Scientist: An arginine on a helix of Arabidopsis thaliana NPY3, a phototropic-responsive NPH3 family protein, sits among the charged side chains facing this nanobody.

The target sequence is: DWWVEDLAELSIDLFKRVVSTIRRKGGVLPEVIGEALEVYAAKRIPGFMIQNDDNDDEEDVMEQRSLLETLVSMLPSEKQSVSCGFLIKLLKSSVSFECGEEERKELSRRIGEKLEEANVGDLLIRAPEGGETVYDIDIVETLIDEFVTQTEKRDELDCSDDINDSSKANVAKLIDGYLAEISRIETNLSTTKFITIAEKVSTFPRQSHDGVYRAIDMFLKQHPGITKSEKKSSSKLMDCRKLSPEACAHAVQNERLPLRVVVQILFFEQVR

The starting nanobody is: QVQLQESGGGLVQPGGSLRLSCAASGFEFDNYDMNWVRQAPGKGLEVVSDISSSGYSTYYADSVKGRFTISRDNAKNTLYLQMNSLKPEDTAVYYCAAQWGYEPSEYQYRGPGTQVTVSS

Computed backbone of the complex, before any changes:
């Protein structure tokens, strides 16, 4: 819509007034309002499209914080009005510009509603300077917790069971891929943290456990100093009976796995 | 049935560019790290570049750093290699490969390859 780009030229106060008026009059879909917000954010927030480790001026941070908080307050409540990717970019910016806890909590809640739409790259959010890891893993845990909480509420209401199973499957695949990626990147990723994240989605449906196996193997490969107990704990995350024949063939030759796991895989292939 | 099919090879002059593509089917593409591996005449296999399953982490052999760019489109199940500033030393058959990790010996699947010839 042509008016969307024109609105991005306005000050935040005038933008808010115009959008509020449009919403009161009706006749404009929430998705169009979401588009207007996205175009505005992309134009007016420095580094919005690409997360940067900028040395921002403290005065600019305060101004950007206020702008960002206003945009979050204007988000339409309709789930489909804004994309998960947009919400995650807002969350990244909200951390960078130190927005209030209420805004970050609301963003986390909204992202949790549609986490199945995210890509692994969306979840690779830079940690604050001086942190132990390159990427912020705690923020991802929060997003997963929001998703789990909301799907548990939907399960209690017995609504859209097929939709819930599809969403859980997509999130399981997403988190398996995320774990593989951060295991590759983060030499300081603890076994406890890896297992904690994996367990949040461990009961979710999967076509196979190949993704889980791959995440575990990547973790073991990049963390050769972990103890036998830690290897055992990590290996319990996958169900060997749910590995594809291809994954089984790879795993039985994999010297990083505990011997007991390799024997289990060989046994299950035999009795199948 | 698993398939990896490379395309985009050909004859090019030194300094030229080519873009290789690899179409994948029959497996869950976005669960695999992907590689470009090449074999020059009379030589063994050399890993040219790797890209993680998400597309976020990449690796390049020293001989191609700054000239080649690996990418993937998981929605289209396609792997790419943009090759710029080509040298006669880049002449090889280029293979698309899928693997569980970084090491070439762990290739799960490999395509038939596409010929790249850099000659004046």
């Amino acid at each position: 819509d042509w008016w969307v780009e024109d609105l991005a030229e306005l000050s935040i106060d005038l933008f808010k007034r115009v959008v509020s008026t449009i919403r009161r009059k009706g006749g404009v879909l929430p998705e169009v309002i979401g588009e207007a917000l996205e175009v505005y954010a992309a134009k007016r927030i420095p580094g919005f499209m690409i997360q940067n480790d900028d040395n921002d001026d403290e005065e600019d941070v305060m101004e950007q914080r206020s702008l960002l908080e206003t945009l979050v307050s204007m988000l339409p409540s309709e789930k489909q009005s804004v994309s998960c990717g947009f919400l995650i970019k807002l969350l990244k910016s909200s951390v960078s510009f130190e927005c209030g806890e209420e805004e970050r909590k609301e963003l986390s809640r909204r992202i949790g509603e549609k986490l199945e739409e995210a890509n692994v790259g969306d979840l690779l959010i830079r940690a604050p300077e001086g942190g132990e890891t390159v990427y912020d893993i705690d923020i991802v845990e929060t997003l997963i917790d929001e998703f789990v909480t909301q799907t548990e509420k939907r399960d209690e209401l017995d609504c859209s069971d097929d939709i819930n199973d599809s969403s859980k499957a997509n999130v399981a695949k997403l988190i398996d891929g995320y774990l593989a990626e951060i295991s590759r990147i983060e030499t300081n990723l603890s076994t406890t943290k890896f297992i904690t994240i994996a367990e949040k989605v461990s009961t979710f449906p999967r076509q196979s456990h190949d993704g889980v196996y791959r995440a575990i193997d990547m973790f073991l490969k990049q963390h050769p100093g972990i103890t036998k107990s830690e290897k055992k704990s990590s290996s319990k995350l996958m169900d060997c009976r749910k590995l594809s024949p291809e994954a089984c063939a790879h795993a039985v030759q994999n010297e990083r796995l505990p011997l007991r796991v390799v024997v289990q895989i060989l046994f299950f292939e035999q009795v199948r | 049935q698993v398939q990896l099919q490379e395309s985009g090879g050909g004859l090019v002059q030194p300094g030229g560019s080519l873009r290789l593509s690899c179409a994948a089917s029959g497996f869950e593409f976005d669960n695999y790290d992907m590689n470009w591996v090449r074999q020059a005449p009379g030589k063994g296999l050399e890993v040219v570049s790797d890209i993680s399953s998400s597309g976020y982490s990449t690796y390049y052999a020293d001989s191609v750093k700054g000239r080649f760019t690996i990418s993937r489109d998981n929605a289209k199940n396609t792997l790419y290699l943009q090759m710029n500033s080509l040298k006669p030393e880049d002449t090889a058959v280029y293979y698309c490969a899928a693997q569980w990790g970084y090491e070439p010996s762990e290739y799960q699947y490999r395509g038939p390859g596409t010929q790249v010839t850099v000659s004046s």

How do they meet?

Colleague: Numbering sequentially along each chain, without an antibody scheme, that arginine is Arg214. The binder's CDR1 forms salt bridges from Asp33 to target Arg214 and Arg184, and from Asp30 to target Lys173. In CDR2, Ser52, Ser54 and Ser57 hydrogen-bond to target Glu181, while CDR3 lays Trp100 against Arg214 and its neighbours. All structures and outcomes here come from computation, and none from measurement.

Scientist: What does the framework mutation V37F do?

Colleague: It is predicted to be neutral. Neither valine nor the larger phenylalanine keeps contact with the target, and despite small shifts elsewhere, the starting design remains the current lead.

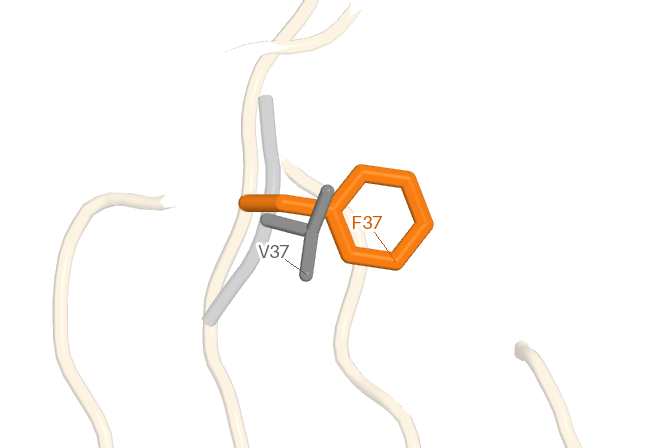
V37F, with no target residue near enough to draw; close-ups show old side chains in gray, new ones in orange and target residues in blue. Throughout, dashed lines are the polar contacts of just the one model drawn; a bond that most other predictions lack is treated as absent in the text.

Scientist: What about W100D with Y102Q, in CDR3?

Colleague: Predicted affinity falls sharply, and both are dropped. In the current lead, Trp100 rests against target Asp210, Tyr213, Arg214, Ala247 and His250, and Tyr102 hydrogen-bonds to target Arg184. The variant cannot be placed reliably, so its contacts are unknown. Losing both rings may remove too much packing surface, but neither mutation can be blamed alone.

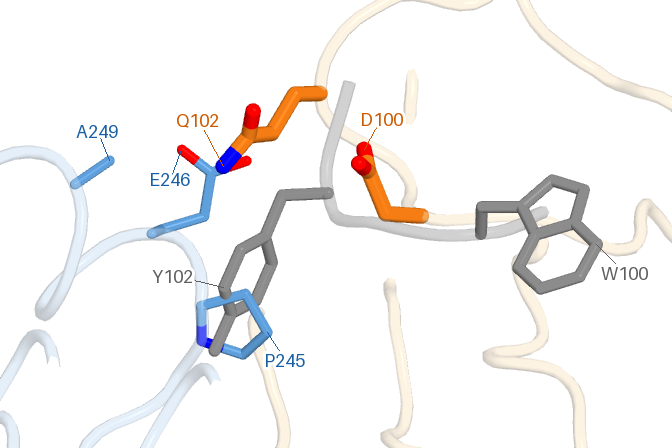
W100D and Y102Q, with the old binder overlaid on the new pose, near target Pro245, Glu246 and Ala249.

Scientist: And S53Q, in CDR2?

Colleague: The predicted effect is positive, making this the current lead. Serine only grazes target Arg214, whereas glutamine lies against it and forms a hydrogen bond. The longer side chain probably brings an acceptor within reach of the arginine.

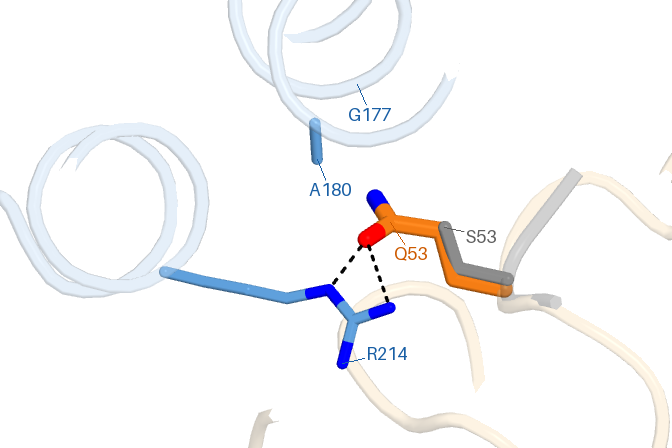
S53Q beside target Gly177, Ala180 and Arg214.

Scientist: How does K87R fare?

Colleague: Predicted affinity is essentially unchanged, so lysine stays. This framework swap preserves a positive charge away from the interface. A salt bridge from binder Glu103 to target Lys221 disappears without evident cost.

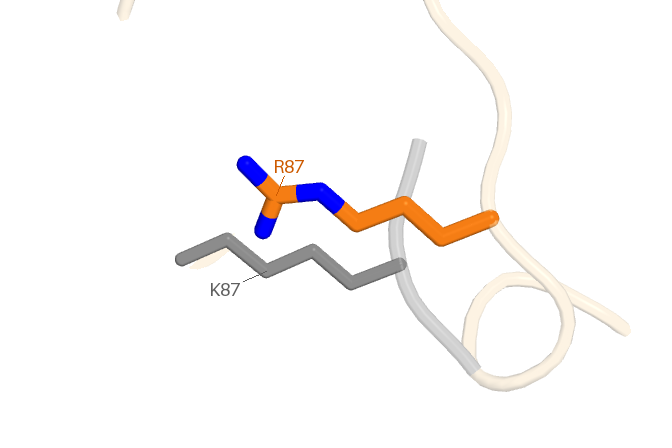
K87R, with no target residue close enough to show.

Scientist: What happens with E28Y in CDR1 and Y56V in CDR2?

Colleague: Together they are predicted to be neutral, and neither is kept. Binder Glu28 only brushes target Gln207, while Tyr28 hydrogen-bonds to target Lys173. At binder position 56, valine retains target Leu124 and Glu181 and adds Val120, but gives up the tyrosine's contacts with Tyr135 and Ile185. A gain may offset a loss, or both may matter little.

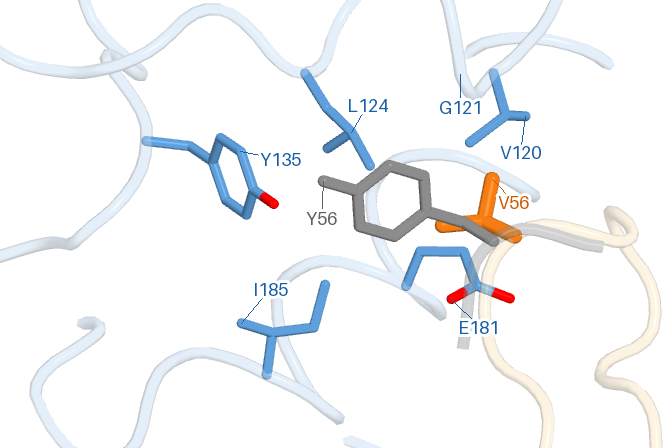
Y56V among target Val120, Gly121, Leu124, Tyr135, Glu181 and Ile185.

Scientist: And L45R, in the framework?

Colleague: The predicted effect is negligible, and leucine stays. Neither residue has a lasting target contact. Elsewhere, binder Tyr32 and Tyr102 gain hydrogen bonds while Gln53 loses packing and Glu103 its salt bridge, so contacts can shuffle without improving a design.

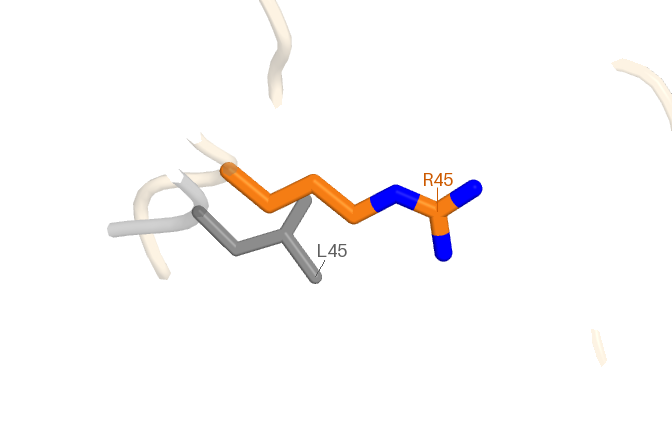
L45R, with no target residue in drawing range.

Scientist: What does Y56W do?

Colleague: Predicted affinity rises, and Trp56 joins Gln53 in the current lead. Like tyrosine, tryptophan touches target Leu124, Tyr135 and Glu181 and hydrogen-bonds to Tyr135, but it trades Ile185 for Gly121. Glycine leaves a helix surface exposed, and the broader indole plausibly covers that patch better.

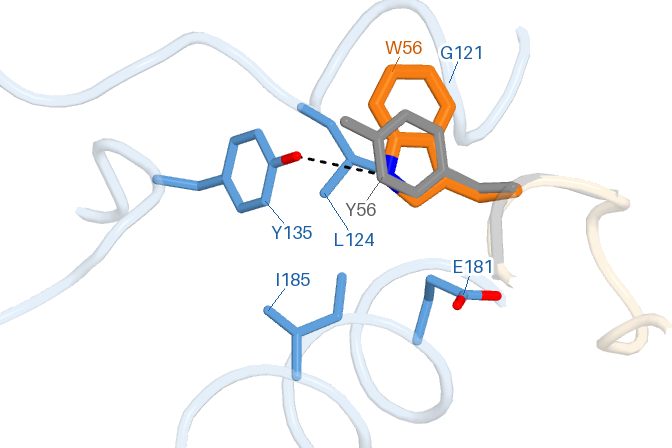
Y56W against target Gly121, Leu124, Tyr135, Glu181 and Ile185.

Scientist: How about G44E?

Colleague: It is predicted to be neutral and is left behind. This framework position stays off the target with or without the charge. Binder Trp100 loses a hydrogen bond to target His250, while binder Gln108 comes to rest on that histidine.

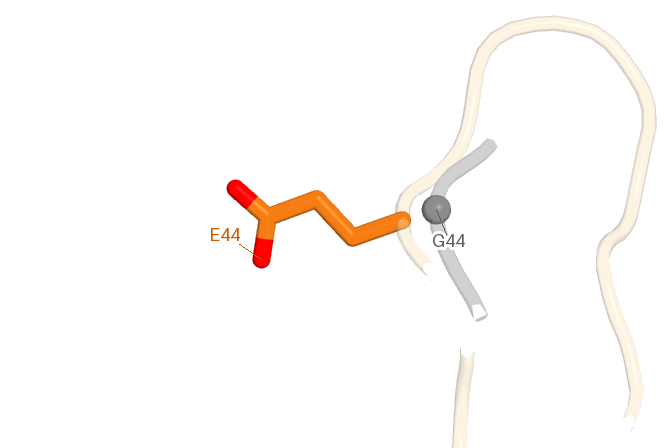
G44E, with no target residue near enough to appear.

Scientist: What comes of combining V47F, Q53H and W56Y?

Colleague: The combination is predicted to be deleterious, so the current lead stands. Framework position 47 engages the target in neither form. Binder His53 contacts target Gly177 in place of glutamine's hydrogen bond to Arg214, and Tyr56 gives up target Gly121. Binder Asp33 and Trp100 also lose bonds to Arg214. Undoing two earlier gains is a likely cause, though their shares cannot be separated.

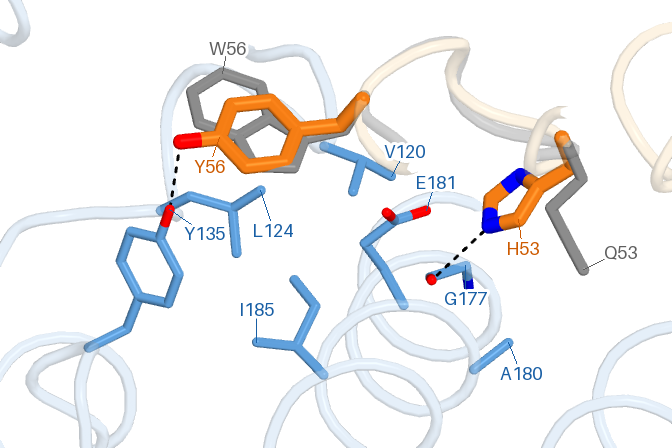
W56Y and Q53H near target residues including Leu124, Tyr135, Gly177 and Ile185.

Scientist: And T69S, A75P and K87R together?

Colleague: Predicted affinity holds level, and none is carried forward. All three are framework positions without a stable target contact before or after.

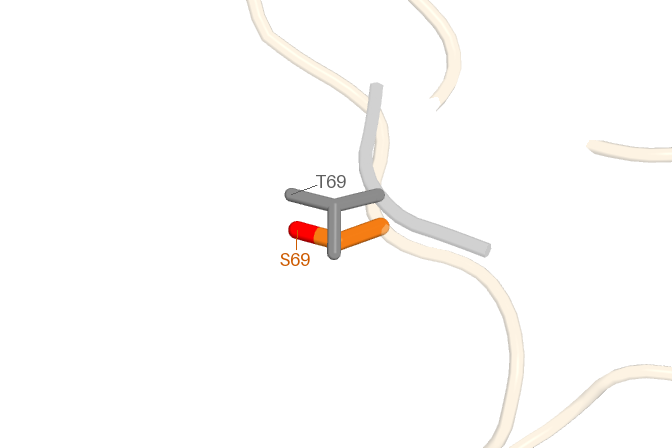
T69S, with no target residue close enough to draw.

Scientist: What does W100N do in CDR3?

Colleague: Predicted affinity rises sharply, and this variant becomes the current lead. The contacts at position 100 alone don't explain it: tryptophan packs broadly and hydrogen-bonds to target Arg214 and His250, whereas asparagine merely skims His250. Binder Asp33 and Gln53 lose their bonds to Arg214 too. However, binder Tyr102 now lies against target Arg214 and Asp217 and hydrogen-bonds to the Arg214 backbone. My inference is that removing the bulky ring lets the loop seat Tyr102 on that helix.

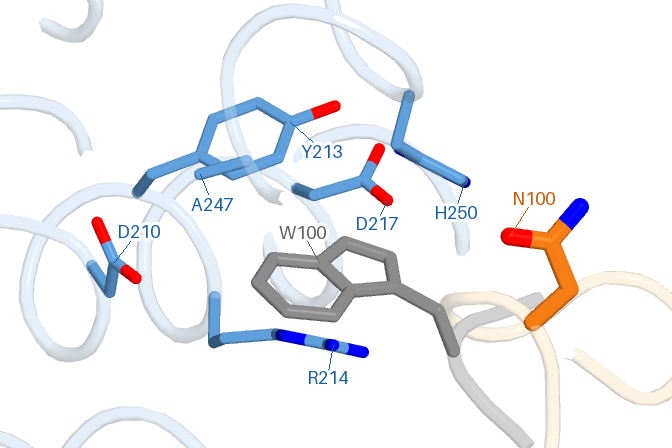
W100N with target Asp210, Tyr213, Arg214, Asp217, Ala247 and His250.

Scientist: What about K87R with N100F?

Colleague: The predicted effect is negative, and the pair is discarded. Phe100 recovers the tryptophan's packing, and binder Asp33 and Gln53 regain their bonds to target Arg214, but Tyr102 loses its hold on Arg214 and Asp217. Since K87R lies off the interface and is predicted to be neutral alone, phenylalanine is the likelier cause. A ring at position 100 seems to compete with the placement of Tyr102.

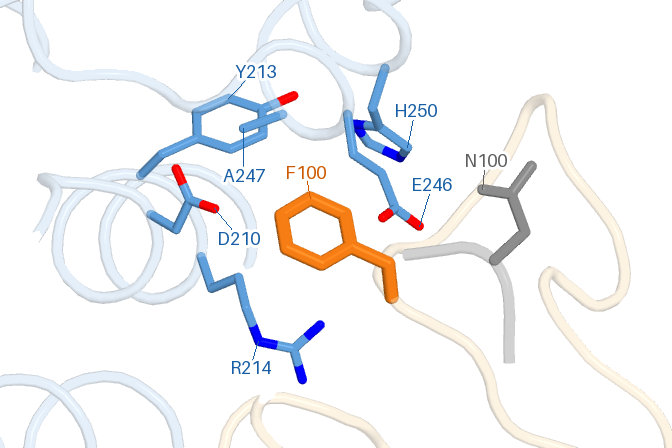
N100F, with the old binder overlaid on the new pose, near target Asp210, Tyr213, Arg214, Glu246, Ala247 and His250.

Scientist: And Y102M?

Colleague: It is predicted to be strongly deleterious, so tyrosine stays. Methionine still touches target Asp217, Met218 and Lys221, and adds a backbone hydrogen bond to Lys221. But the packing and hydrogen bond from this position to Arg214 vanish, as does the salt bridge from binder Glu103 to target Arg256. A flexible hydrophobic chain apparently cannot replace a rigid ring bearing a hydroxyl.

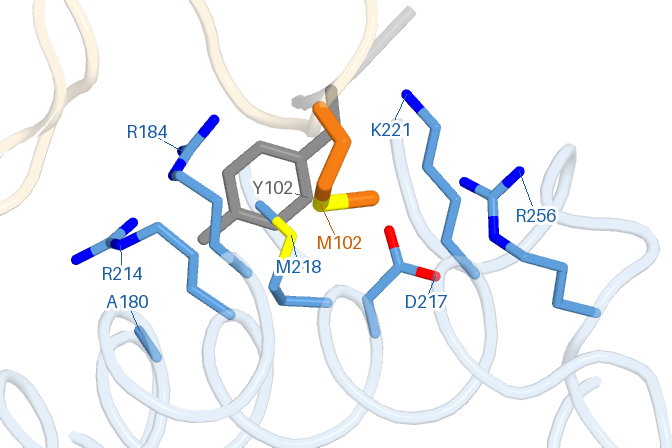
Y102M among target residues including Arg214, Asp217, Met218, Lys221 and Arg256.

Scientist: How does the variant with E6A, Q53S and N100F fare?

Colleague: Predicted affinity falls steeply, and the current lead is retained. Framework position 6 stays clear of the target. Ser53 hydrogen-bonds to target Arg214, which Gln53 by now only brushes, and Phe100 rests on Arg214, Ala247 and His250. Yet binder Tyr102 again loses Arg214 and Asp217. That fits the proposed competition, although this variant isolates no single mutation.

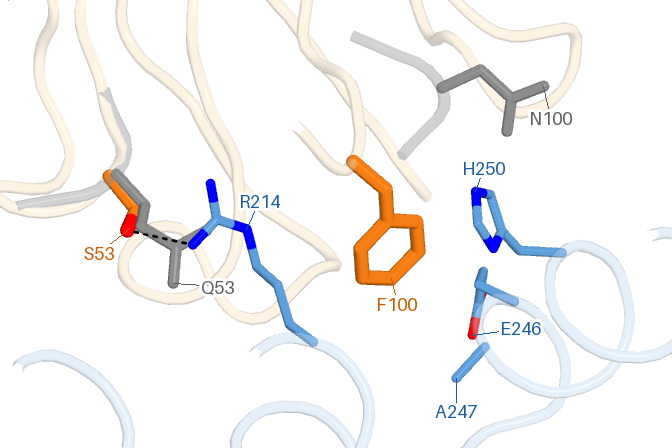
N100F and Q53S, with the old binder overlaid on the new pose, near target Arg214, Glu246, Ala247 and His250.

Scientist: Which design is best overall?

Colleague: The one carrying S53Q, Y56W and W100N, with predicted affinity far above the start and a confidently modelled interface.

Its sequence is: QVQLQESGGGLVQPGGSLRLSCAASGFEFDNYDMNWVRQAPGKGLEVVSDISQSGWSTYYADSVKGRFTISRDNAKNTLYLQMNSLKPEDTAVYYCAAQNGYEPSEYQYRGPGTQVTVSS

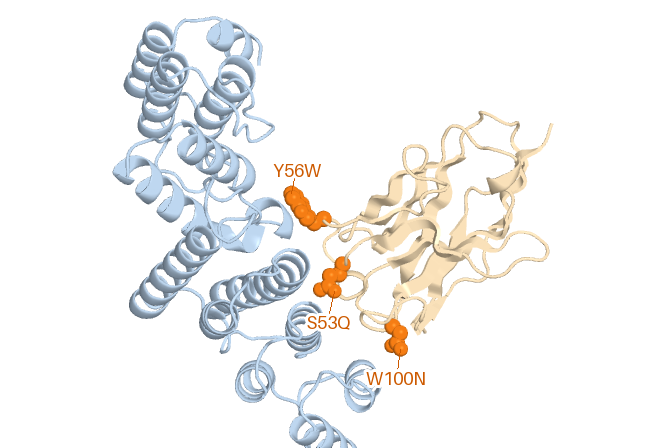
The final complex, with the target pale blue, the binder pale orange and the side chains changed by S53Q, Y56W and W100N as orange spheres.

Scientist: So what does this target want from a binder?

Colleague: The predictions favor two aromatic anchors: tyrosine at binder position 102, along target Arg214, Asp217, Met218 and Lys221, and tryptophan at 56, over target Gly121, Leu124, Tyr135 and Glu181. Around them, binder Asp30, Asp33 and Glu103 pair with target Lys173, Arg184 and Arg256 respectively, and the CDR2 serines hydrogen-bond to Glu181, though no variant tests those residues directly. Glutamine at 53 helps while Trp100 is present, but its later contribution is uncertain.

At position 100 the predictions favor the small, neutral asparagine. Avoid a large ring there, even though it makes more contacts itself, and avoid replacing Tyr102. Expect little from framework mutations that never reach the target.